# Designing a minibinder against the helical face of an actinobacterial S-adenosylmethionine decarboxylase proenzyme

## The target and its site

The target is the S-adenosylmethionine decarboxylase proenzyme from an Actinomycetes bacterium, possibly represented here by a single domain. Enzymes of this family supply the decarboxylated S-adenosylmethionine used in polyamine synthesis. Everything said here about structure and binding is computed, not measured.

Target sequence: MSPLAMPRLGRHVVADVDSCTHELLDDAAGLELLLREAARVAGATLLSAHHHRFEPFGASAMCVLSESHISIHTWPELGAATLDAYTCGDHADPRRAIDHVLRVLEPGGVRLVELARGGDSLESRPIPWPSSARA

The site lies mainly on helices. One part is nonpolar, with L24, A29, G30, L31, L33, L34 and V104. Around it stand charged residues of both signs: E23, D27, E37 and E106 are acidic, while R40, R96 and R103 are basic. A binder therefore has to cover a greasy patch and also meet a mixed set of charges.

The starting design is a 79-residue minibinder that approaches this site with helix 1, strands 3, 4 and 5, and the loop between strands 3 and 4.

Starting binder sequence: GMSREEAREEVKEIVKSGLIKIVKKEDGTTEAKSDKYTLKLFPVDDDDSPDSRYIVKLTGKGVAVFLLFKRKDLSPVLN

This is the structural model for those sequences.
Amino acid sequence: MSPLAMPRLGRHVVADVDSCTHELLDDAAGLELLLREAARVAGATLLSAHHHRFEPFGASAMCVLSESHISIHTWPELGAATLDAYTCGDHADPRRAIDHVLRVLEPGGVRLVELARGGDSLESRPIPWPSSARA
Amino acid sequence: GMSREEAREEVKEIVKSGLIKIVKKEDGTTEAKSDKYTLKLFPVDDDDSPDSRYIVKLTGKGVAVFLLFKRKDLSPVLN
């Protein structure tokens, strides 16, 4: 323990999405592939990647990184998924990983929050998605 | 349904077809359509090298999968 306070340990971006295509959320191997590429986009170092397909629907996929992880869990029957990317250190950018996944999934609805991990309190900041656009 | 290997072959056939519609979108994605399927191509890398990678989303006729391709294997659609 440091002498005075817990240092900040990392950035954690979490997203809840809805209105996704059922078949895309049930493609467990494809979701793992998507996360592997998101890790590269984030500048992270991939150690291993995994997926699991649930019956009758649903998938989980996860990448273990030197910097921590990226994961997705899906409910195809609801068109819904939860994603998170956590990286420690300063050179990997978990926001880029999540942005990449969201761009490819094209969800109809997104709620996005960044958490500052470590320190003396758990701090969060909502992130807009997409940026406000005027036609 | 369609296996991942079958989906990869379908993408290769669509890319080789001279009868597909190609549209480049303002967000940098490319869309290619056949009578049965739509491909959306999402660049992953920052460069245009032959080995740069794309996520290919194949949809249509009850199929929706993500595949990984190199630019060189998508040339007709991207060039």

In its model, the binder's F66 and L68 cover target leucines, R4 pairs with the target's D27, and R53 pairs with E37. Each round below alters the parent sequence, meaning the best design so far.

## Strands 4 and 5 over the nonpolar patch

The first round makes one substitution, K57R, on strand 4. K57 lies against the target's L24, hydrogen-bonds to the backbone of V104 and forms a salt bridge with E106. The change is predicted to be strongly advantageous, and R57 enters the parent sequence. Arginine keeps all three contacts, while the binder's T59 now reaches L24 and F66 reaches L31. Both side chains are positively charged, so charge alone does not explain the size of the gain.

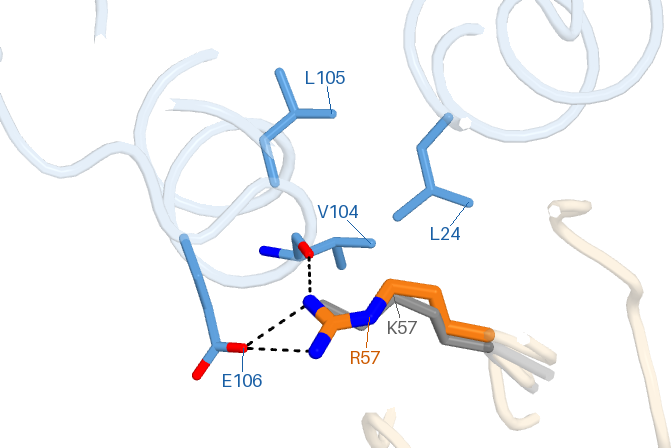
Close-up of K57R with the target's L24, V104, L105 and E106; the old side chain is gray, the new one orange and the target's residues blue. Each close-up shows one of several predicted models, with close polar atoms joined by dashes; the text counts only contacts that most of the models share.

The next round pairs S52A, in a loop, with F66L, on strand 5. S52 has no steady contact with the target. F66 covers L24, G30, L31, V104 and L105, and its backbone hydrogen-bonds to the target's D27. Together the two substitutions are predicted to be helpful, and both are kept. L66 retains the backbone bond and touches L24, G30, L34 and V104, so a smaller nonpolar side chain still serves the patch. A52 remains without a contact, and the share owed to each change is unknown.

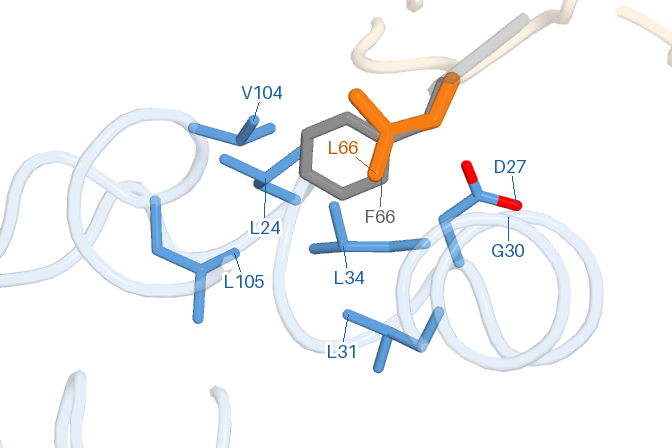
Close-up of F66L with the target's L24, D27, G30, L31, L34, V104 and L105.

## The loop between strands 3 and 4 and its charged neighbors

L19P and D46E come next, both in loops, at positions where the parent's side chains make no steady contact with the target. The pair is predicted to be advantageous, and the parent sequence now carries P19 and E46. E46 forms a salt bridge with the target's R96, a plausible source of the gain given their opposite charges. P19 still touches nothing, but its contribution cannot be excluded.

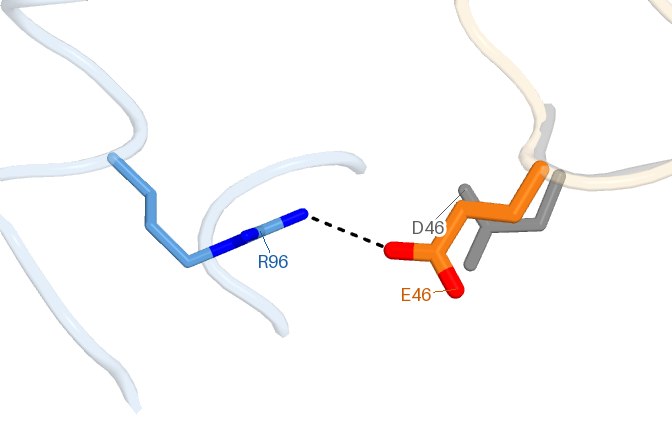
Close-up of D46E with the target's R96.

Two lysines are then introduced together, V44K and G62K. V44 rests against the target's E37, and G62, in the loop before strand 5, comes only slightly within reach of E23. This combination is predicted to be severely damaging, so the parent sequence is unchanged. The binder settles in a shifted pose in which neither lysine holds a steady contact. R53 loses its salt bridge with E37 and its contact with R40, and I55 leaves V104. Replacing a nonpolar side chain with a charged one at 44 may contribute, but the round cannot separate the two positions.

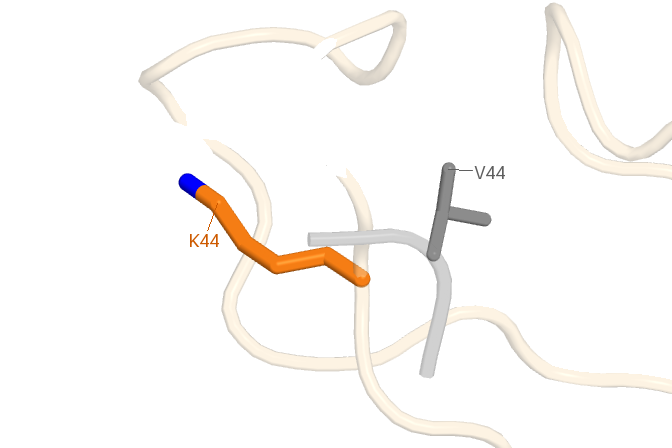
Close-up of V44K, with the old binder laid onto the new pose and no target residue close enough to be drawn.

The following round joins F42T, on strand 3, to R53Q, on strand 4. F42 covers the target's R103 and V104; R53 pairs with E37 and lies against R40, despite their like charges. The double change is predicted to be harmful, and neither substitution is carried forward. T42 touches only V104, while Q53 gives up the salt bridge for a hydrogen bond to R40. K40 gains contacts with R103 and E106, but I55 loses L33. The likely cost is the lost aromatic surface, the lost charge pair, or both.

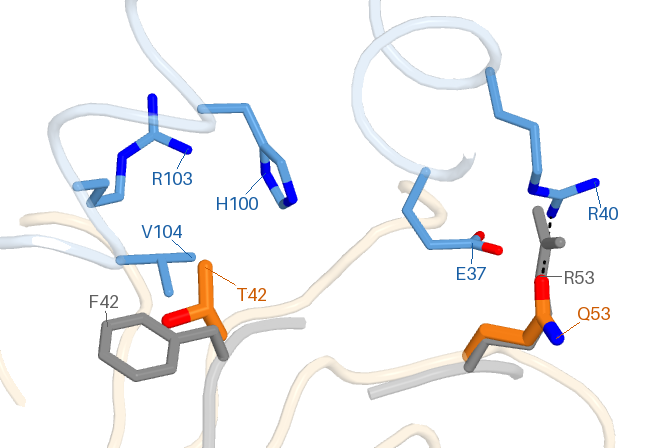
Close-up of F42T and R53Q with the target's E37, R40, H100, R103 and V104.

## Strand 2, the nearby loop and strand 5

T30V tests strand 2 alone, at a threonine with no steady contact with the target. It is predicted to be harmless, making no clear difference, and the parent sequence stays as it was. V30 also touches nothing on the target, which fits the neutral result.

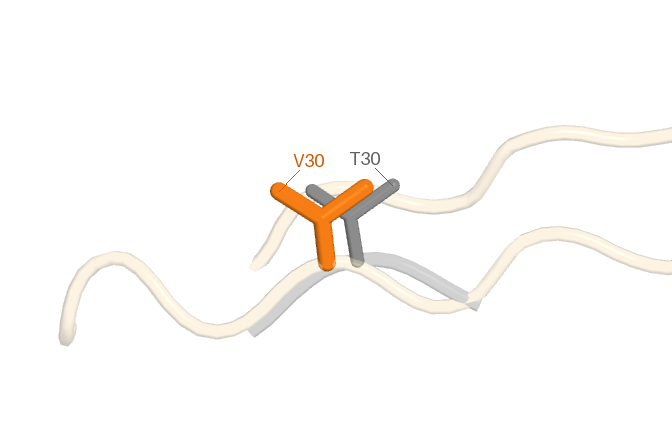
Close-up of T30V, with no target residue close enough to be drawn.

D27W and L66T are tried together. The binder's own D27, in a loop, makes a backbone hydrogen bond to the target's R103; L66 covers L24, G30, L34 and V104, with its backbone bonded to the target's D27. The pair is predicted to be severely harmful and is dropped. W27 lies against R103 without the earlier hydrogen bond. T66 keeps its backbone bond but, of the nonpolar patch, touches only G30. Threonine is smaller and more polar than leucine, which probably hurts here, although the tryptophan may share the blame.

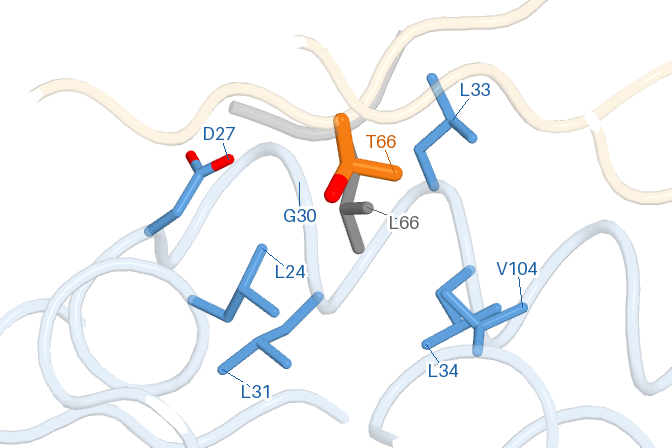
Close-up of L66T with the target's L24, D27, G30, L31, L33, L34 and V104.

Another pair follows: T29Y on strand 2 and A64K on strand 5. T29 only grazes the target's R103, whereas A64 sits against E23 and L24. The outcome is predicted to be severely damaging, and the parent sequence keeps T29 and A64. Yet K64 holds E23 and L24 and adds a hydrogen bond to T21, while Y29 lightly meets R103 and E106. The contacts therefore do not explain the loss; the added bulk at either position is one possibility.

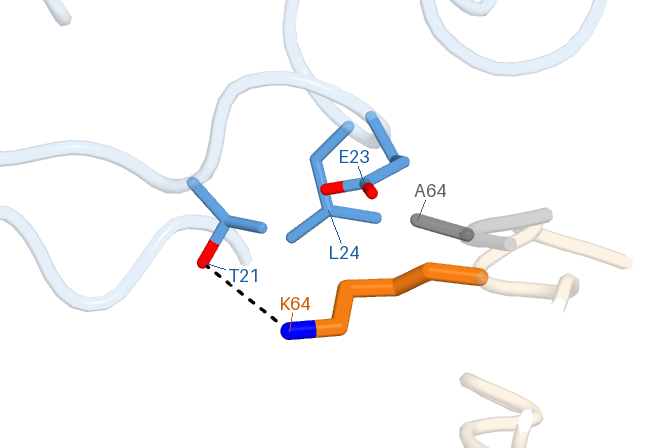
Close-up of A64K with the target's T21, E23 and L24.

## The loop's edges and the turn before strand 5

P43V and D45E alter the end of strand 3 and the loop beyond it. P43 makes slight contact with the target's H100 and R103, and D45 makes slight contact with R40. Together they are predicted to be tolerated, about level with the parent sequence, which is retained. V43 still grazes H100, and E45 lies near R40 and V41. The salt bridge between E46 and R96 disappears, so the model does not appear to depend heavily on it. Aspartate and glutamate share a negative charge, which may be why position 45 accepts the exchange.

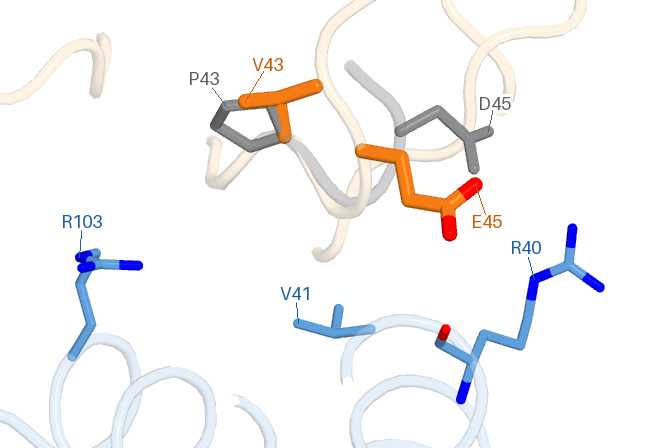
Close-up of D45E and P43V with the target's R40, V41 and R103.

G62P stands alone in its round, replacing the glycine that lies at the fringe of the target's E23. It is predicted to be severely harmful, and G62 remains. The model no longer places the binder with confidence, so no new contacts can be described. Glycine is the most flexible residue and proline among the most rigid; lost flexibility is a likely reason.

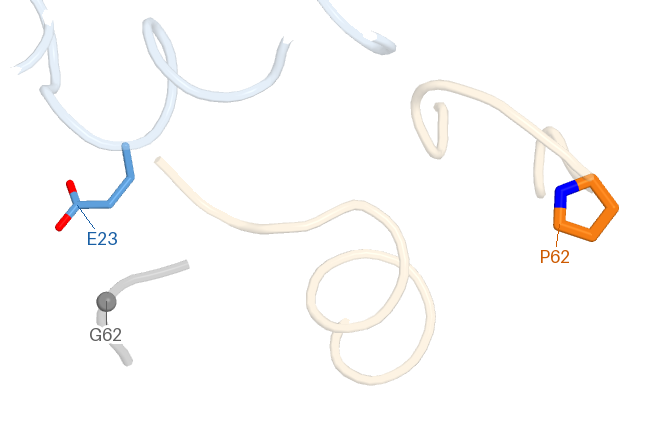
Close-up of G62P with the target's E23, the variant laid onto the earlier design's pose.

E46D and I55R are combined next. E46 pairs with the target's R96, and I55, on strand 4, covers L33, E37 and V104. The two are predicted to be severely damaging, leaving the parent sequence untouched. Here too the binding pose is uncertain, and the new side chains cannot be assigned contacts. Aspartate preserves the negative charge, whereas arginine puts a large positive charge among nonpolar neighbors, making I55R the likelier culprit, though not a proven one.

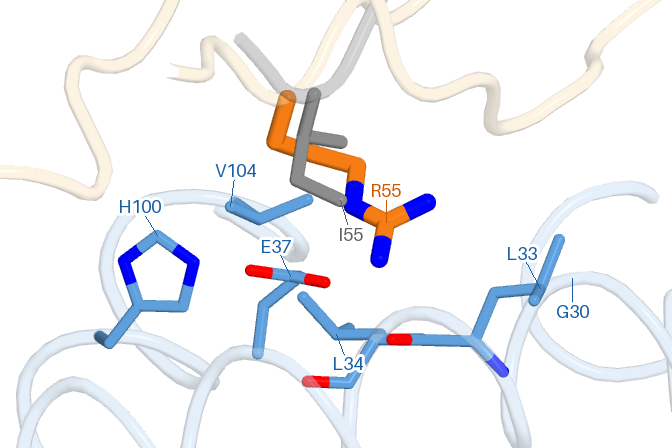
Close-up of I55R with the target's G30, L33, L34, E37, H100 and V104.

## Helix 1 and the loop beside R40

R4Y and V44R are made at once. R4, on helix 1, forms a salt bridge with the target's D27 and touches A29; V44 rests against E37. The pair is predicted to be harmful, and both original residues stay. Y4 makes no steady contact. R44 does pair with E37, but it also crowds the like-charged R40, and R53 loses its contacts with both residues. E46 lets go of R96 as well. Losing the charge pair at position 4 is a plausible cost, but the arginine at 44 may matter equally.

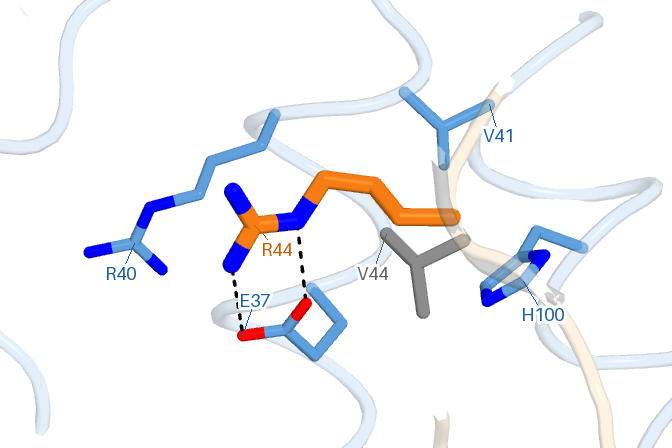
Close-up of V44R with the target's E37, R40, V41 and H100.

P43F returns to the end of strand 3, where P43 lightly touches the target's H100 and R103. The substitution is predicted to be harmless, with no clear gain, and the parent sequence keeps its proline. F43 lies against R103 and makes a backbone hydrogen bond to it. Why these added contacts bring no predicted benefit is not evident from the model.

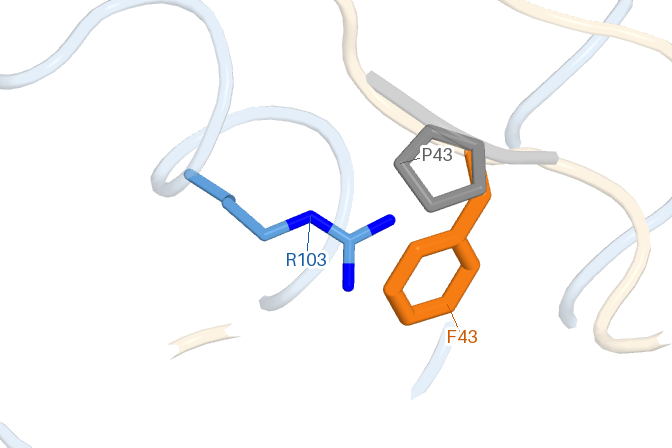
Close-up of P43F with the target's R103.

## Strand 5 and its partners across the patch

L66M is tested by itself. The leucine covers the target's L24, G30, L34 and V104 and holds D27 through its backbone. The outcome is predicted to be tolerated, about equal to the parent sequence, where L66 stays. M66 keeps the backbone bond, touches D27 and L31 in addition, and gives up V104. Methionine is also nonpolar and similar in size, which fits the small effect.

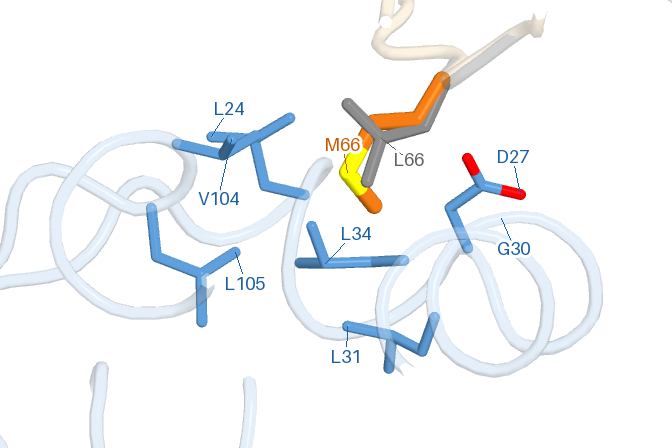
Close-up of L66M with the target's L24, D27, G30, L31, L34, V104 and L105.

E46R and A64G come as a pair. E46 bridges to the target's R96, and A64 sits against E23 and L24. Together they are predicted to be harmless, and the parent sequence does not change. R46 now faces R96 with a like charge, and G64 only skims E23, L24 and D27. T59 gains L24 while I55 loses V104. On charge alone a penalty might be expected; the contacts do not show why none appears.

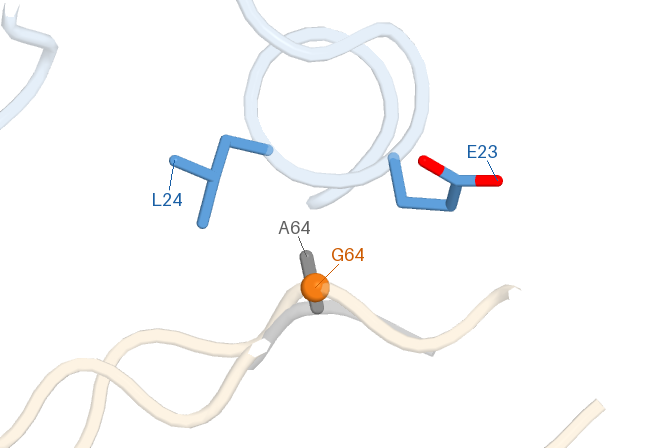
Close-up of A64G with the target's E23 and L24.

L66Y puts an aromatic ring back at position 66, in place of the leucine over L24, G30, L34 and V104. It is predicted to be tolerated, with little to separate it from the parent sequence, and L66 is retained. Y66 keeps the backbone bond to the target's D27 and most of the patch, but not L34. R57 loses its hydrogen bond to V104, while F42, V44 and T59 gain contacts with E106, H100 and L24. These mixed changes may roughly cancel.

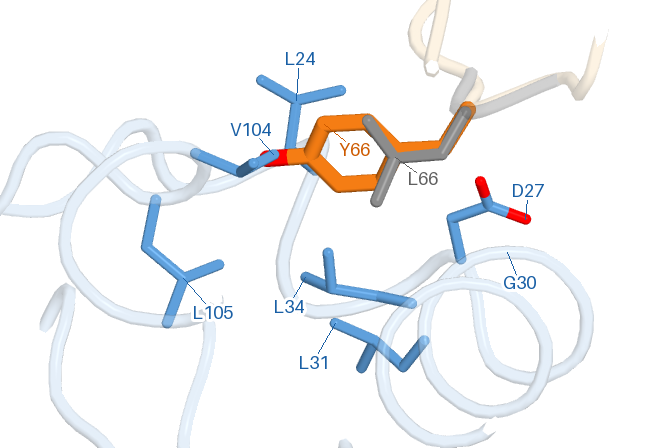
Close-up of L66Y with the target's L24, D27, G30, L31, L34, V104 and L105.

I55V and V65R are introduced together. I55 covers the target's L33, E37 and V104; V65, on strand 5, only skirts D27. The pair is predicted to be advantageous, and both substitutions join the parent sequence. V55 remains on E37 and V104 but exchanges L33 for L34, and V44 now also reaches R40. R65 still makes only slight contact with D27, though its opposite charge might help. The gain cannot be divided between the two.

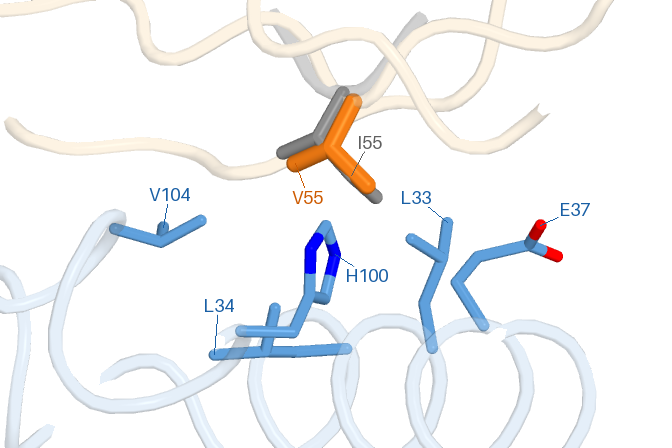
Close-up of I55V with the target's L33, L34, E37, H100 and V104.

## The complete interface

The overall best design is the one produced by this round. It carries L19P, D46E, S52A, I55V, K57R, V65R and F66L, and its binding is predicted to be far better than that of the starting design, with a confidently modelled interface.

Final binder sequence: GMSREEAREEVKEIVKSGPIKIVKKEDGTTEAKSDKYTLKLFPVDEDDSPDARYVVRLTGKGVARLLLFKRKDLSPVLN

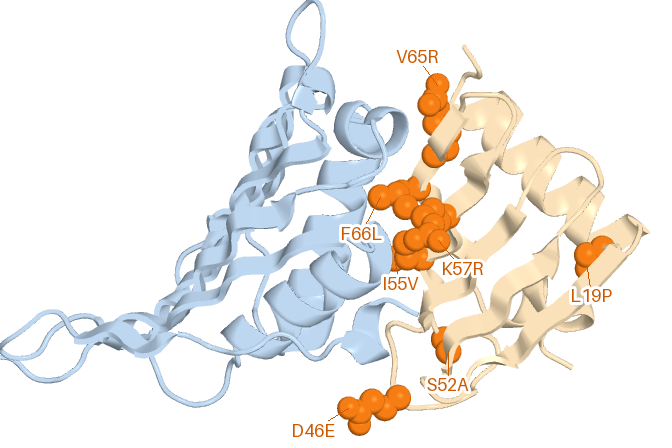
The whole final complex, with the target pale blue, the binder pale orange and the side chains that differ from the start shown as orange spheres.

## What this target wants from a binder

The predictions favor a nonpolar center on strands 4 and 5. Position 66 accepts leucine, methionine or tyrosine over L24 and G30, while threonine appears only in a failed pair. Position 55 suits isoleucine or valine; arginine there is best avoided, though it was tried only alongside another change. L68 completes this surface against L33 and E37 and was never varied.

Around the center, charge should match the neighbor. Arginine at 57 is the clearest single preference, meeting L24, V104 and E106. R4 opposite D27 and R53 opposite E37 are worth keeping, as is F42 over R103 and V104, although the evidence against replacing them comes from paired changes. An acidic residue at 45 suits R40. E46 can pair with R96, but that bridge seems dispensable.

Small or flexible residues matter at the edges. The predictions favor keeping G62, since proline alone is severely harmful there. Alanine or glycine seems acceptable at 64, while lysine is suspect. Valine at 44 looks safer than lysine or arginine, again with the doubt that comes from combined substitutions. Finally, more contacts do not guarantee stronger predicted binding: F43 adds some without a gain, and K64 adds some in a design that fares much worse.